Sequence changes at the modelled interface of a nanobody against Shewanella TonB

The surface considered here posed a mixed chemical problem. Greasy and aromatic side chains lay beside an acidic residue, several polar groups and the exposed backbone of a strand, so a binder had to bury nonpolar surface without leaving the polar groups unsatisfied. The target was the energy transducer TonB from Shewanella, a protein that passes energy from the inner membrane to transporters in the outer membrane. The binder was a nanobody, a single antibody domain with three variable loops (CDR1 to CDR3) on a conserved framework.

All structures were computed, not measured. Each effect described below was likewise judged from a structure prediction model's score for the interface, and whether any of these designs really binds is unknown.

Target, TonB from Shewanella: MLKQPAMKISASELSRYWLPVSDSYQFEIDESLPAKGYVEARYLIDSEGRVHKVTFTSMTDPQWGEVVREMLAQYQYTPSAYNTKLIPVWVSNEFTLTK

Starting nanobody: QVQLQESGGGSVQAGGSLTLSCAASGYTFSTYAMGWFRQAPGKENEGVAAISSSDGSTTYADSVKGRFTISRDNAKDTVYLRMNSLKPEDTAIYYCASGLFGSGWPRIIQYWGQGTQVTVSS

This is the structural model for those sequences.
């Protein structure tokens, strides 16, 4: 059985391989959350389009980190038309967040 | 490389109209929500309008409802903001944004444009 190694890509290359299934997600917003947030995360998209192994490389507040973790736990991807081999990817991505 | 480029900004007298455009490239435009944000001098960046990729539904800040209209053209990878009945308080740098809705509002932004100035004089 052949295993396909994951390719490292930037956020700008992501849509060549994997496309988000939805543009809407649910997460908890409470009064203690800062008005603005910034998070950099690295994660794996497997050959079934599921997200794994989320690591934060930068964040302005741990609460925003948890929002991103909850969002990525809901993330599902579908392969692009280009990605016929279902190539798994490691992606480094950044998120700007507002309350 | 992802690029969001705004155009259509400028100066206009109160009561006037402007239409902003944002041309997207380097990614699959049709799978992301699109939105407009603005920042006036000395104020925090605020969401103005957003449009869903999935059903085309729109959301507006209360301060612009009835005056502003967001639309998108997936064939041209472009989002628009038509601004009517402009007021001096609409003066700001307007930013195109691509991202995701969080709990019904455009809270999660992955890509930002460079901004275009809109100035409304009395």
């Amino acid at each position: 059985m052949l295993k396909q190694p994951a390719m490292k890509i930037s956020a700008s290359e992501l849509s060549r391989y994997w496309l988000p299934v939805s543009d809407s997600y649910q997460f908890e917003i409470d009064e203690s959350l800062p008005a603005k947030g910034y998070v950099e995360a690295r994660y794996l998209i497997d050959s079934e389009g599921r997200v794994h192994k989320v690591t934060f490389t930068s964040m302005t507040d741990p609460q925003w980190g948890e929002v991103v973790r909850e969002m990525l736990a809901q993330y599902q991807y579908t392969p692009s038309a280009y990605n016929t081999k279902l190539i798994p990817v490691w992606v480094s991505n950044e998120f700007t967040l507002t309350k | 490389q992802v690029q969001l480029q705004e155009s259509g900004g400028g100066s206009v007298q109160a009561g006037g109209s402007l239409t902003l455009s944002c041309a997207a490239s380097g990614y699959t435009f049709s799978t992301y929500a699109m939105g407009w944000f603005r920042q006036a001098p000395g104020k925090e960046n605020e969401g103005v309008a957003a449009i869903s990729s999935s059903d085309g539904s729109t959301t507006y800040a209360d301060s612009v409802k009835g005056r502003f209209t967001i639309s998108r053209d997936n064939a041209k990878d472009t989002v628009y903001l038509r601004m009517n009945s402009l007021k001096p308080e609409d003066t700001a740098i307007y930013y195109c944004a691509s991202g995701l809705f969080g709990s019904g509002w455009p809270r999660i932004i992955q890509y930002w444009g460079q901004g275009t100035q809109v100035t409304v004089s009395s």

Residues were numbered sequentially along each chain as shown, not by an antibody scheme. In the starting model, CDR3 of the nanobody did most of the work. Its Phe101, Ser103, Arg107 and Ile109 paired backbone to backbone with target residues Asp23, Tyr25, Thr98 and Thr96, while Ile108 packed against target Phe27, Met71 and Leu97. CDR1 lay over target Leu19 and Pro20, and Ser52 and Ser53 of CDR2 hydrogen-bonded to target Asp23. The framework contributed Val2 against Ser12, a backbone hydrogen bond from Asn45 to Lys36, and Trp112 at Thr96. Each variant below was compared with the baseline, meaning the best design up to that point.

Variant 1. The first change was Arg107 to Thr, in CDR3. It was predicted to be harmful, and the starting design remained the baseline. Arg107 had packed on target Phe27 and Ile29 and paired through its backbone with Thr98. The model did not place Thr107 reliably against the target. A likely reason is size, since threonine is much shorter than arginine and offers less to cover Phe27 and Ile29.

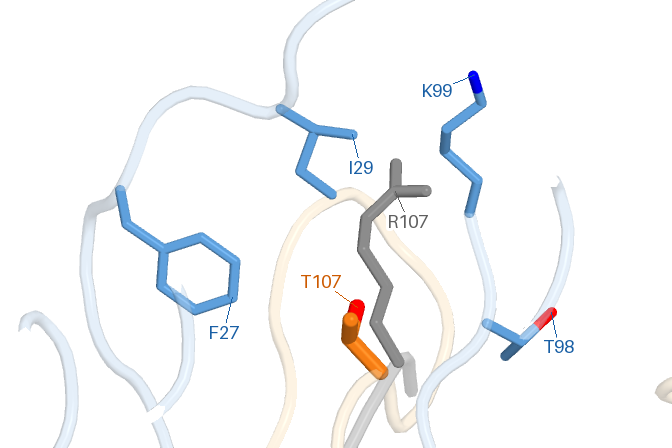
Close-up of Arg107 to Thr, with the old side chain in gray, the new one in orange and target residues Phe27, Ile29, Thr98 and Lys99 in blue. In every panel, a dashed line is a polar contact in that particular model; only those that persist from model to model count as bonds in the text.

Variant 2. Ile109 to Lys, also in CDR3, underperformed the baseline in silico and was not carried forward. Ile109 had formed a backbone-to-backbone hydrogen bond with target Thr96, and Lys109 had no dependable position at the interface. Lysine also has a backbone that could pair in this way, so the contacts alone did not explain the loss.

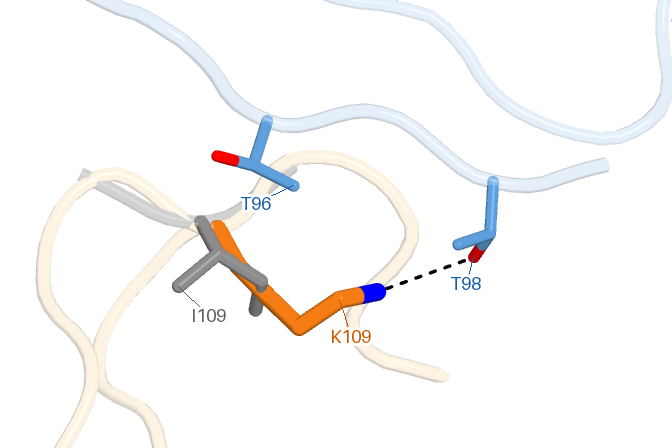
Close-up of Ile109 to Lys, with target residues Thr96 and Thr98.

Variant 3. The change was Leu100 to His, near the start of the CDR3 contact region. It was computed to be favorable, and His100 entered the baseline. Leu100 had packed on target Asp23, Tyr25 and Tyr75. His100 kept the packing on Tyr25 and replaced that on Tyr75 with a hydrogen bond, while its packing on Asp23 was no longer seen. The aromatic ring of histidine probably suited a place lined by two tyrosines better than leucine did.

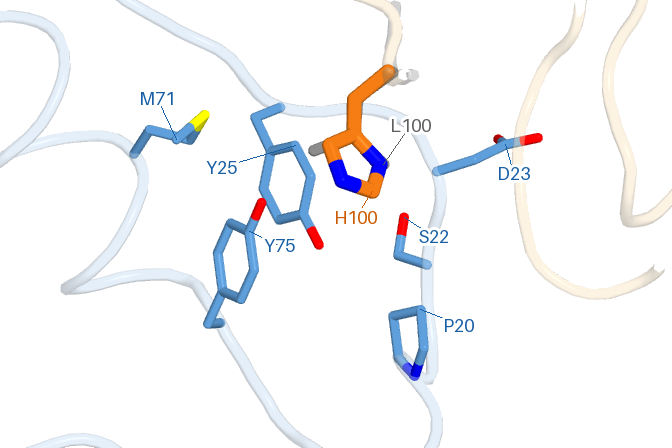
Close-up of Leu100 to His, with target residues Pro20, Ser22, Asp23, Tyr25, Met71 and Tyr75.

Variant 4. Gln110 to His was made at the far end of CDR3. With it, the modelled interaction became much stronger, and His110 joined His100 in the baseline. Gln110 had hydrogen-bonded to target Asn93 and packed on Phe95. His110 kept both contacts and added hydrogen bonds to Tyr75 and to the backbone of Glu94. Elsewhere, His100 now also packed on Pro20, Arg107 hydrogen-bonded through its side chain to the backbone of Lys99, and the Tyr111 side chain did the same with the backbone of Ala11. Histidine is both aromatic and polar, which plausibly suited a site offering Phe95 beside polar partners.

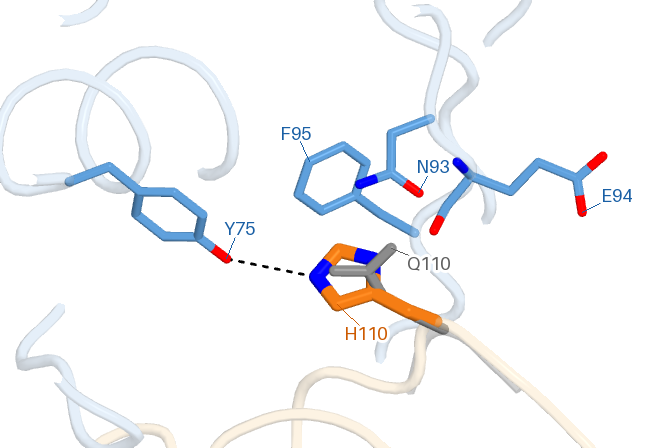
Close-up of Gln110 to His, with target residues Tyr75, Asn93, Glu94 and Phe95.

Variant 5. Arg107 to Ile returned to the CDR3 arginine, now in the improved background. The change was predicted to be very harmful, and Arg107 was kept. In this baseline, Arg107 packed on target Phe27, Ile29 and Thr98, paired with Thr98 through its backbone, and reached the backbone of Lys99 with its side chain. Ile107 was not confidently positioned. Isoleucine is greasy but has no polar group to replace the side-chain hydrogen bond, which may account for part of the loss.

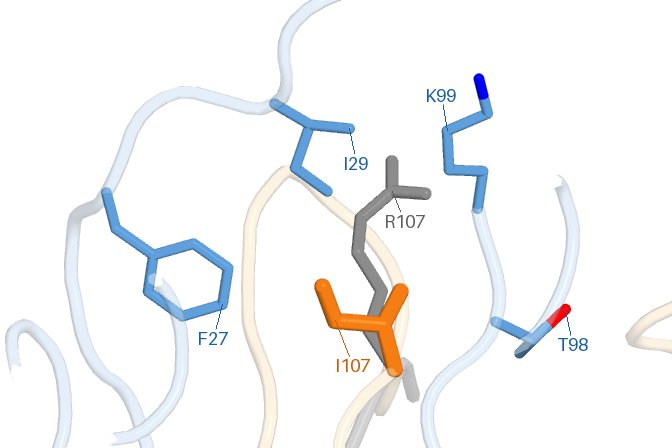
Close-up of Arg107 to Ile, with target residues Phe27, Ile29, Thr98 and Lys99.

Variant 6. Arg107 to Leu was the next change at the same position. It was computed to be strongly unfavorable, and the baseline did not move. The contacts at stake were again those with target Phe27, Ile29, Thr98 and the Lys99 backbone, and the model gave Leu107 no reliable place among them. Leucine, like isoleucine, is nonpolar and cannot stand in for arginine's side-chain hydrogen bond, so the same inference applied.

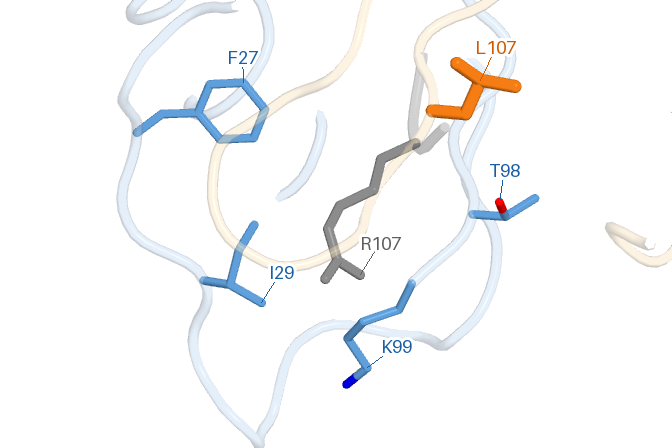
Close-up of Arg107 to Leu, with target residues Phe27, Ile29, Thr98 and Lys99.

Variant 7. Phe101 to Pro altered a CDR3 residue held largely by its backbone. The modelled interaction became far weaker, and Phe101 stayed. It had paired backbone to backbone with target Asp23 and Tyr25 and packed on Ser24, whereas Pro101 was not placed with confidence. Proline is rigid and has no hydrogen on its backbone nitrogen, which probably made it a poor substitute in a segment that depended on backbone pairing.

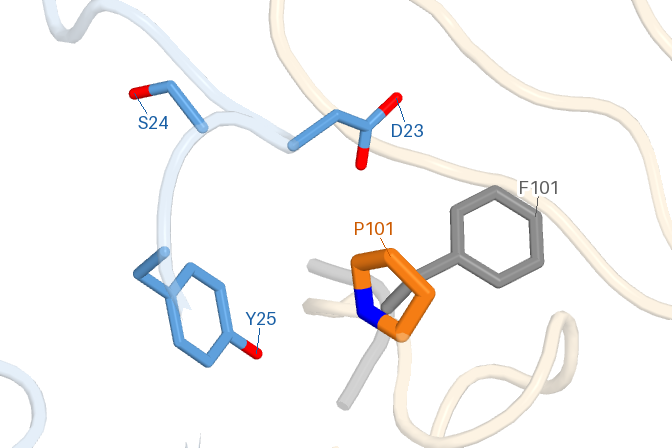
Close-up of Phe101 to Pro, with target residues Asp23, Ser24 and Tyr25.

Variant 8. Ser54 to Asn was made in CDR2. It was predicted to be harmless, with no real difference from the baseline, and was not adopted. Ser54 had made only slight contact with target Asp23, while Asn54 formed a hydrogen bond to it. That this brought no gain may reflect the hydrogen bonds Asp23 already received from Ser52 and Ser53.

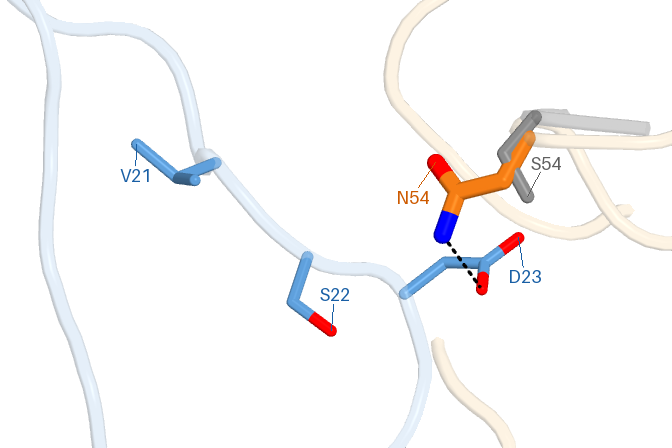
Close-up of Ser54 to Asn, with target residues Val21, Ser22 and Asp23.

Variant 9. Two CDR3 changes were made together, Ser103 to Ala and Ile109 to Trp. The pair underperformed the baseline by a wide margin in silico, and neither was kept. Ser103 had paired with the backbone of target Tyr25, and its side chain had hydrogen-bonded to Gln26 and to the backbone of Phe27. Ile109 had paired with the backbone of Thr96. Neither replacement was confidently located. Alanine cannot make the side-chain hydrogen bonds of serine, but the two effects could not be separated.

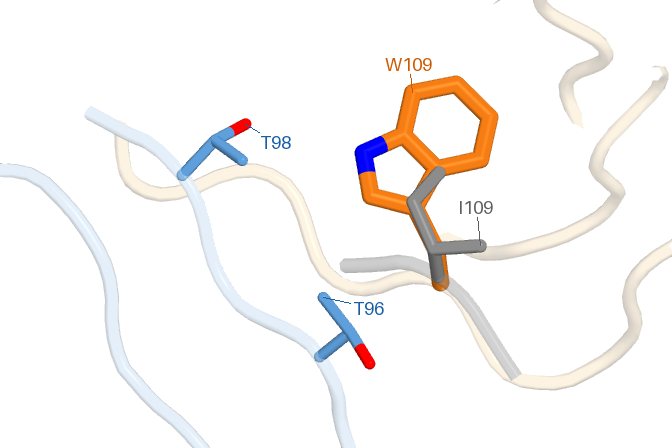
Close-up of Ile109 to Trp, with target residues Thr96 and Thr98.

Variant 10. Tyr32 to Arg in CDR1 was combined with Arg107 to Lys in CDR3. Together they were predicted to be very harmful, and the baseline kept both original residues. Tyr32 had packed on target Pro20, and Arg107 had held its contacts with Phe27, Ile29, Thr98 and the Lys99 backbone. Neither new residue was reliably placed. Lysine preserves the positive charge of arginine, so charge alone did not rescue the pair, but this variant could not show how the loss was divided.

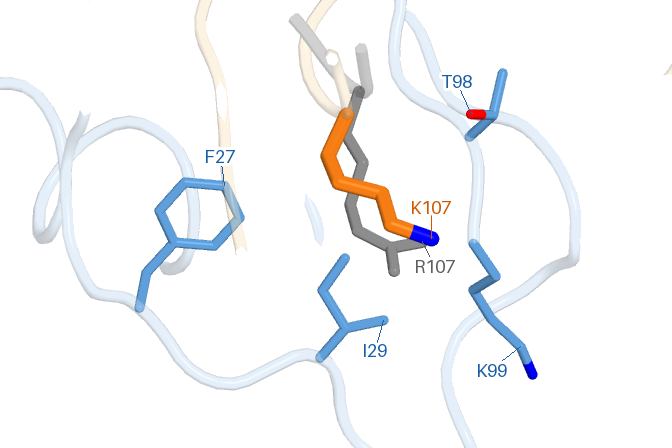
Close-up of Arg107 to Lys, with target residues Phe27, Ile29, Thr98 and Lys99.

Variant 11. Two CDR1 changes came together, Thr28 to His and Thr31 to Ser. The pair outperformed the baseline in silico, and both were carried forward. The contacts barely changed. Residue 28 still made a backbone hydrogen bond to target Ser15 and packed on Leu19, and residue 31 still packed on Pro20. The contacts therefore did not explain the gain, nor was it clear which change supplied it.

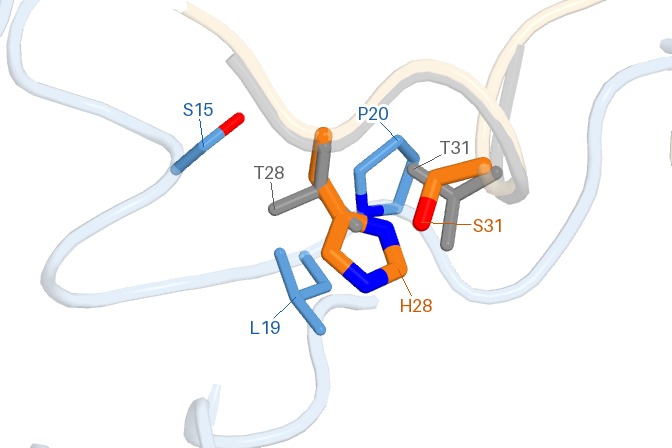
Close-up of Thr28 to His and Thr31 to Ser, with target residues Ser15, Leu19 and Pro20.

Variant 12. His110 to Gln restored the starting residue at this CDR3 position, leaving the other adopted changes in place. It was computed to be strongly unfavorable, and His110 was retained. His110 had hydrogen-bonded to target Asn93 and to the backbone of Glu94 while packing on Phe95. Gln110 kept the packing and bonded to Tyr75, but lost the bonds to Asn93 and Glu94. Tyr111 also lost its hydrogen bond to the Ala11 backbone. The result again fitted a preference for a side chain both aromatic and polar.

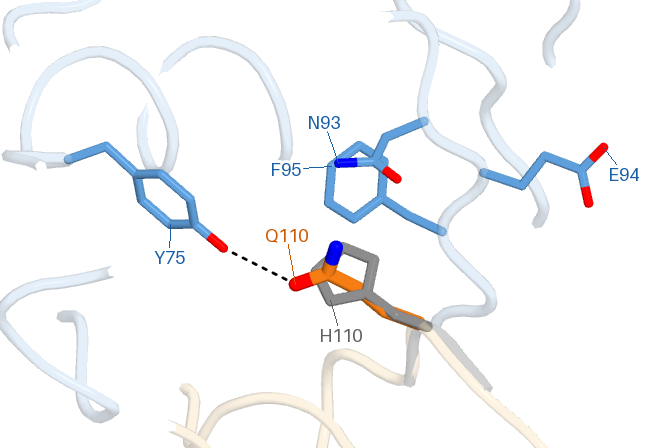
Close-up of His110 to Gln, with target residues Tyr75, Asn93, Glu94 and Phe95.

Variant 13. Pro106 to Tyr and Ile109 to Thr were introduced together in CDR3. The modelled interaction became much weaker, and both were dropped. Pro106 had made only glancing contact with target Thr98, while Ile109 had paired with the backbone of Thr96. Neither Tyr106 nor Thr109 had a confident position. The contacts did not show which change mattered more.

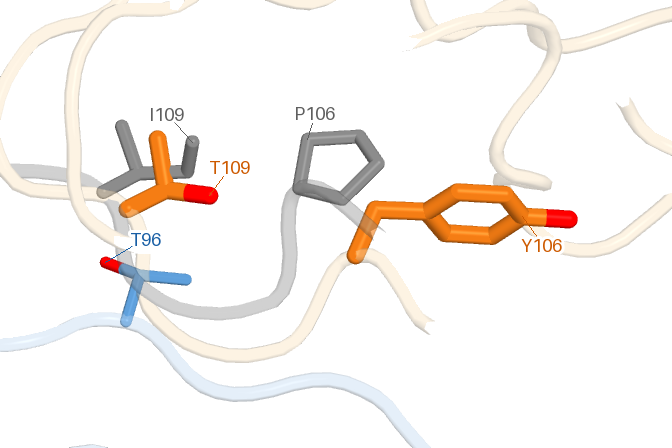
Close-up of Pro106 to Tyr and Ile109 to Thr, with target residue Thr96.

Variant 14. Gly102 to Pro fell between two CDR3 residues, Phe101 and Ser103, that paired with the target backbone. It was predicted to be very harmful, and glycine was kept. Gly102 itself had only brushed target Tyr25 and Phe27, and Pro102 was not dependably placed. Its own few contacts could hardly explain so large a loss. Proline's rigidity may have disturbed the paired neighbors.

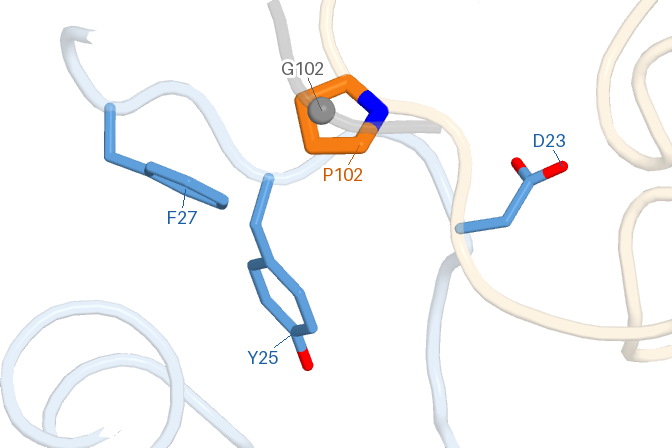
Close-up of Gly102 to Pro, with target residues Asp23, Tyr25 and Phe27.

Variant 15. His100 to Phe exchanged one aromatic residue for another in CDR3. The effect was computed to be neutral, and His100 remained in the baseline. His100 had packed on target Pro20, Asp23 and Tyr25 and hydrogen-bonded to Tyr75. Phe100 kept all the packing and packed on Tyr75 in place of the hydrogen bond. The aromatic ring thus seemed to matter more here than the polar contact.

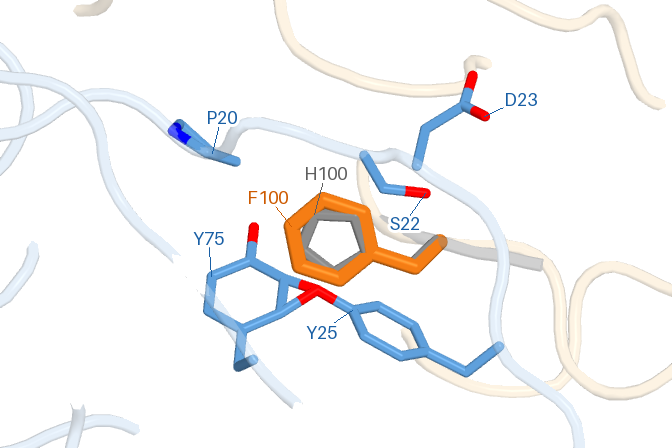
Close-up of His100 to Phe, with target residues Pro20, Ser22, Asp23, Tyr25 and Tyr75.

Variant 16. Arg107 to Leu was made again, this time in the baseline carrying His28 and Ser31. It underperformed that baseline by a large margin in silico, and Arg107 stayed. The arginine had packed on target Phe27, Ile29 and Thr98 and hydrogen-bonded to the backbones of Thr98 and Lys99. Leu107 kept only faint contact with Thr96, Leu97 and Thr98. The absence of a polar group on leucine remained a plausible part of the reason.

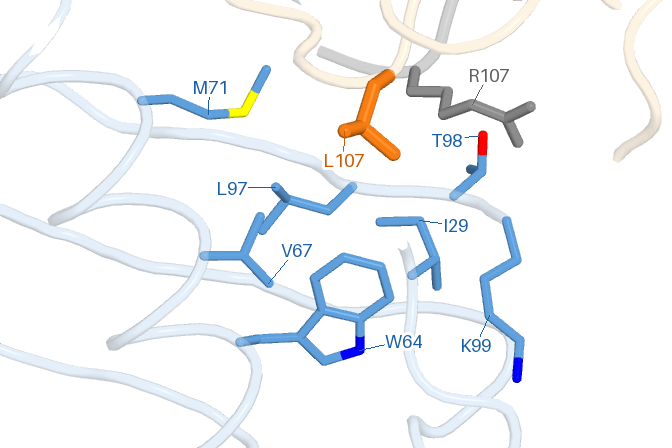
Close-up of Arg107 to Leu, with target residues Ile29, Trp64, Val67, Met71, Leu97, Thr98 and Lys99.

Variant 17. Tyr32 to Arg was made alone in CDR1. It was predicted to be very harmful, and Tyr32 was kept. Tyr32 had packed on target Pro20, while Arg32 made only light contact with Leu14, Pro20 and Asp23. Losing an aromatic surface against proline probably outweighed any attraction between arginine and the acidic Asp23. This change was therefore damaging by itself, although the share of Arg107 to Lys in the earlier pair remained unknown.

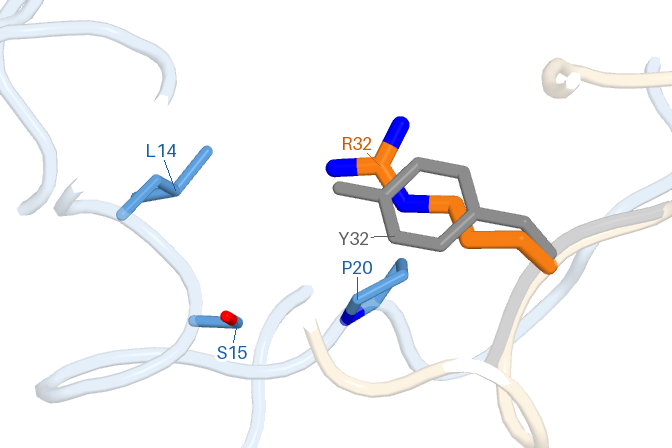
Close-up of Tyr32 to Arg, with target residues Leu14, Ser15 and Pro20.

The best design overall carried four changes from the start: Thr28 to His, Thr31 to Ser, Leu100 to His and Gln110 to His. It was predicted to be far better than the starting nanobody, and its modelled interface was confident.

Best nanobody: QVQLQESGGGSVQAGGSLTLSCAASGYHFSSYAMGWFRQAPGKENEGVAAISSSDGSTTYADSVKGRFTISRDNAKDTVYLRMNSLKPEDTAIYYCASGHFGSGWPRIIHYWGQGTQVTVSS

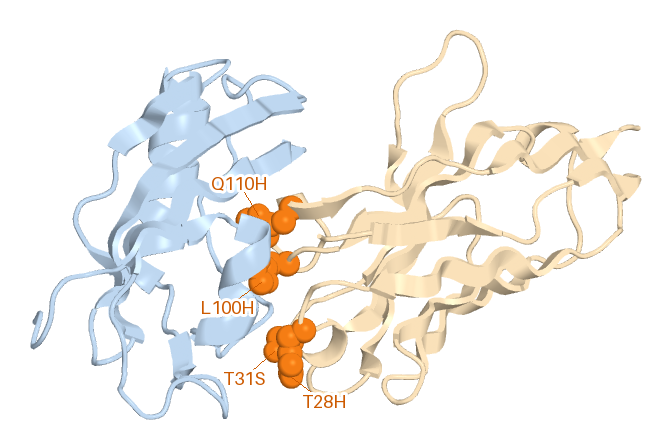
The whole final complex, with the target in pale blue, the binder in pale orange and the side chains that differ from the start as orange spheres.

What this target wanted from a binder, as far as the predictions went, was a CDR3 that paired with its exposed backbone and carried a few well-matched side chains. At position 110, histidine was favored over glutamine in both directions of exchange, consistent with a need for an aromatic, polar side chain near target Phe95, Asn93 and Glu94. At position 100, beside target Tyr25 and Tyr75, histidine was favored over leucine and phenylalanine did as well as histidine, which pointed to an aromatic ring.

Position 107 favored arginine, long enough to cover target Phe27 and Ile29 and polar enough to reach the Lys99 backbone. Threonine, isoleucine and leucine were all predicted to be worse, while lysine was seen only alongside a second harmful change. At position 32, the predictions favored tyrosine against target Pro20 and disfavored arginine.

Proline was best avoided at positions 101 and 102, where the chain paired with target Asp23 and Tyr25. Isoleucine was the favored residue at 109. Lysine was unfavorable there by itself, but tryptophan and threonine were judged only in pairs. Those pairs also left the roles of Ser103 and Pro106 unsettled. In CDR1, His28 and Ser31 were favored together, for no reason visible in the contacts. In CDR2, asparagine at 54 added nothing, so another hydrogen bond to Asp23 appeared to be of little value. Ile108, Ser52, Ser53 and Trp112 also made contacts in the model, but they were never varied, so their importance was not tested.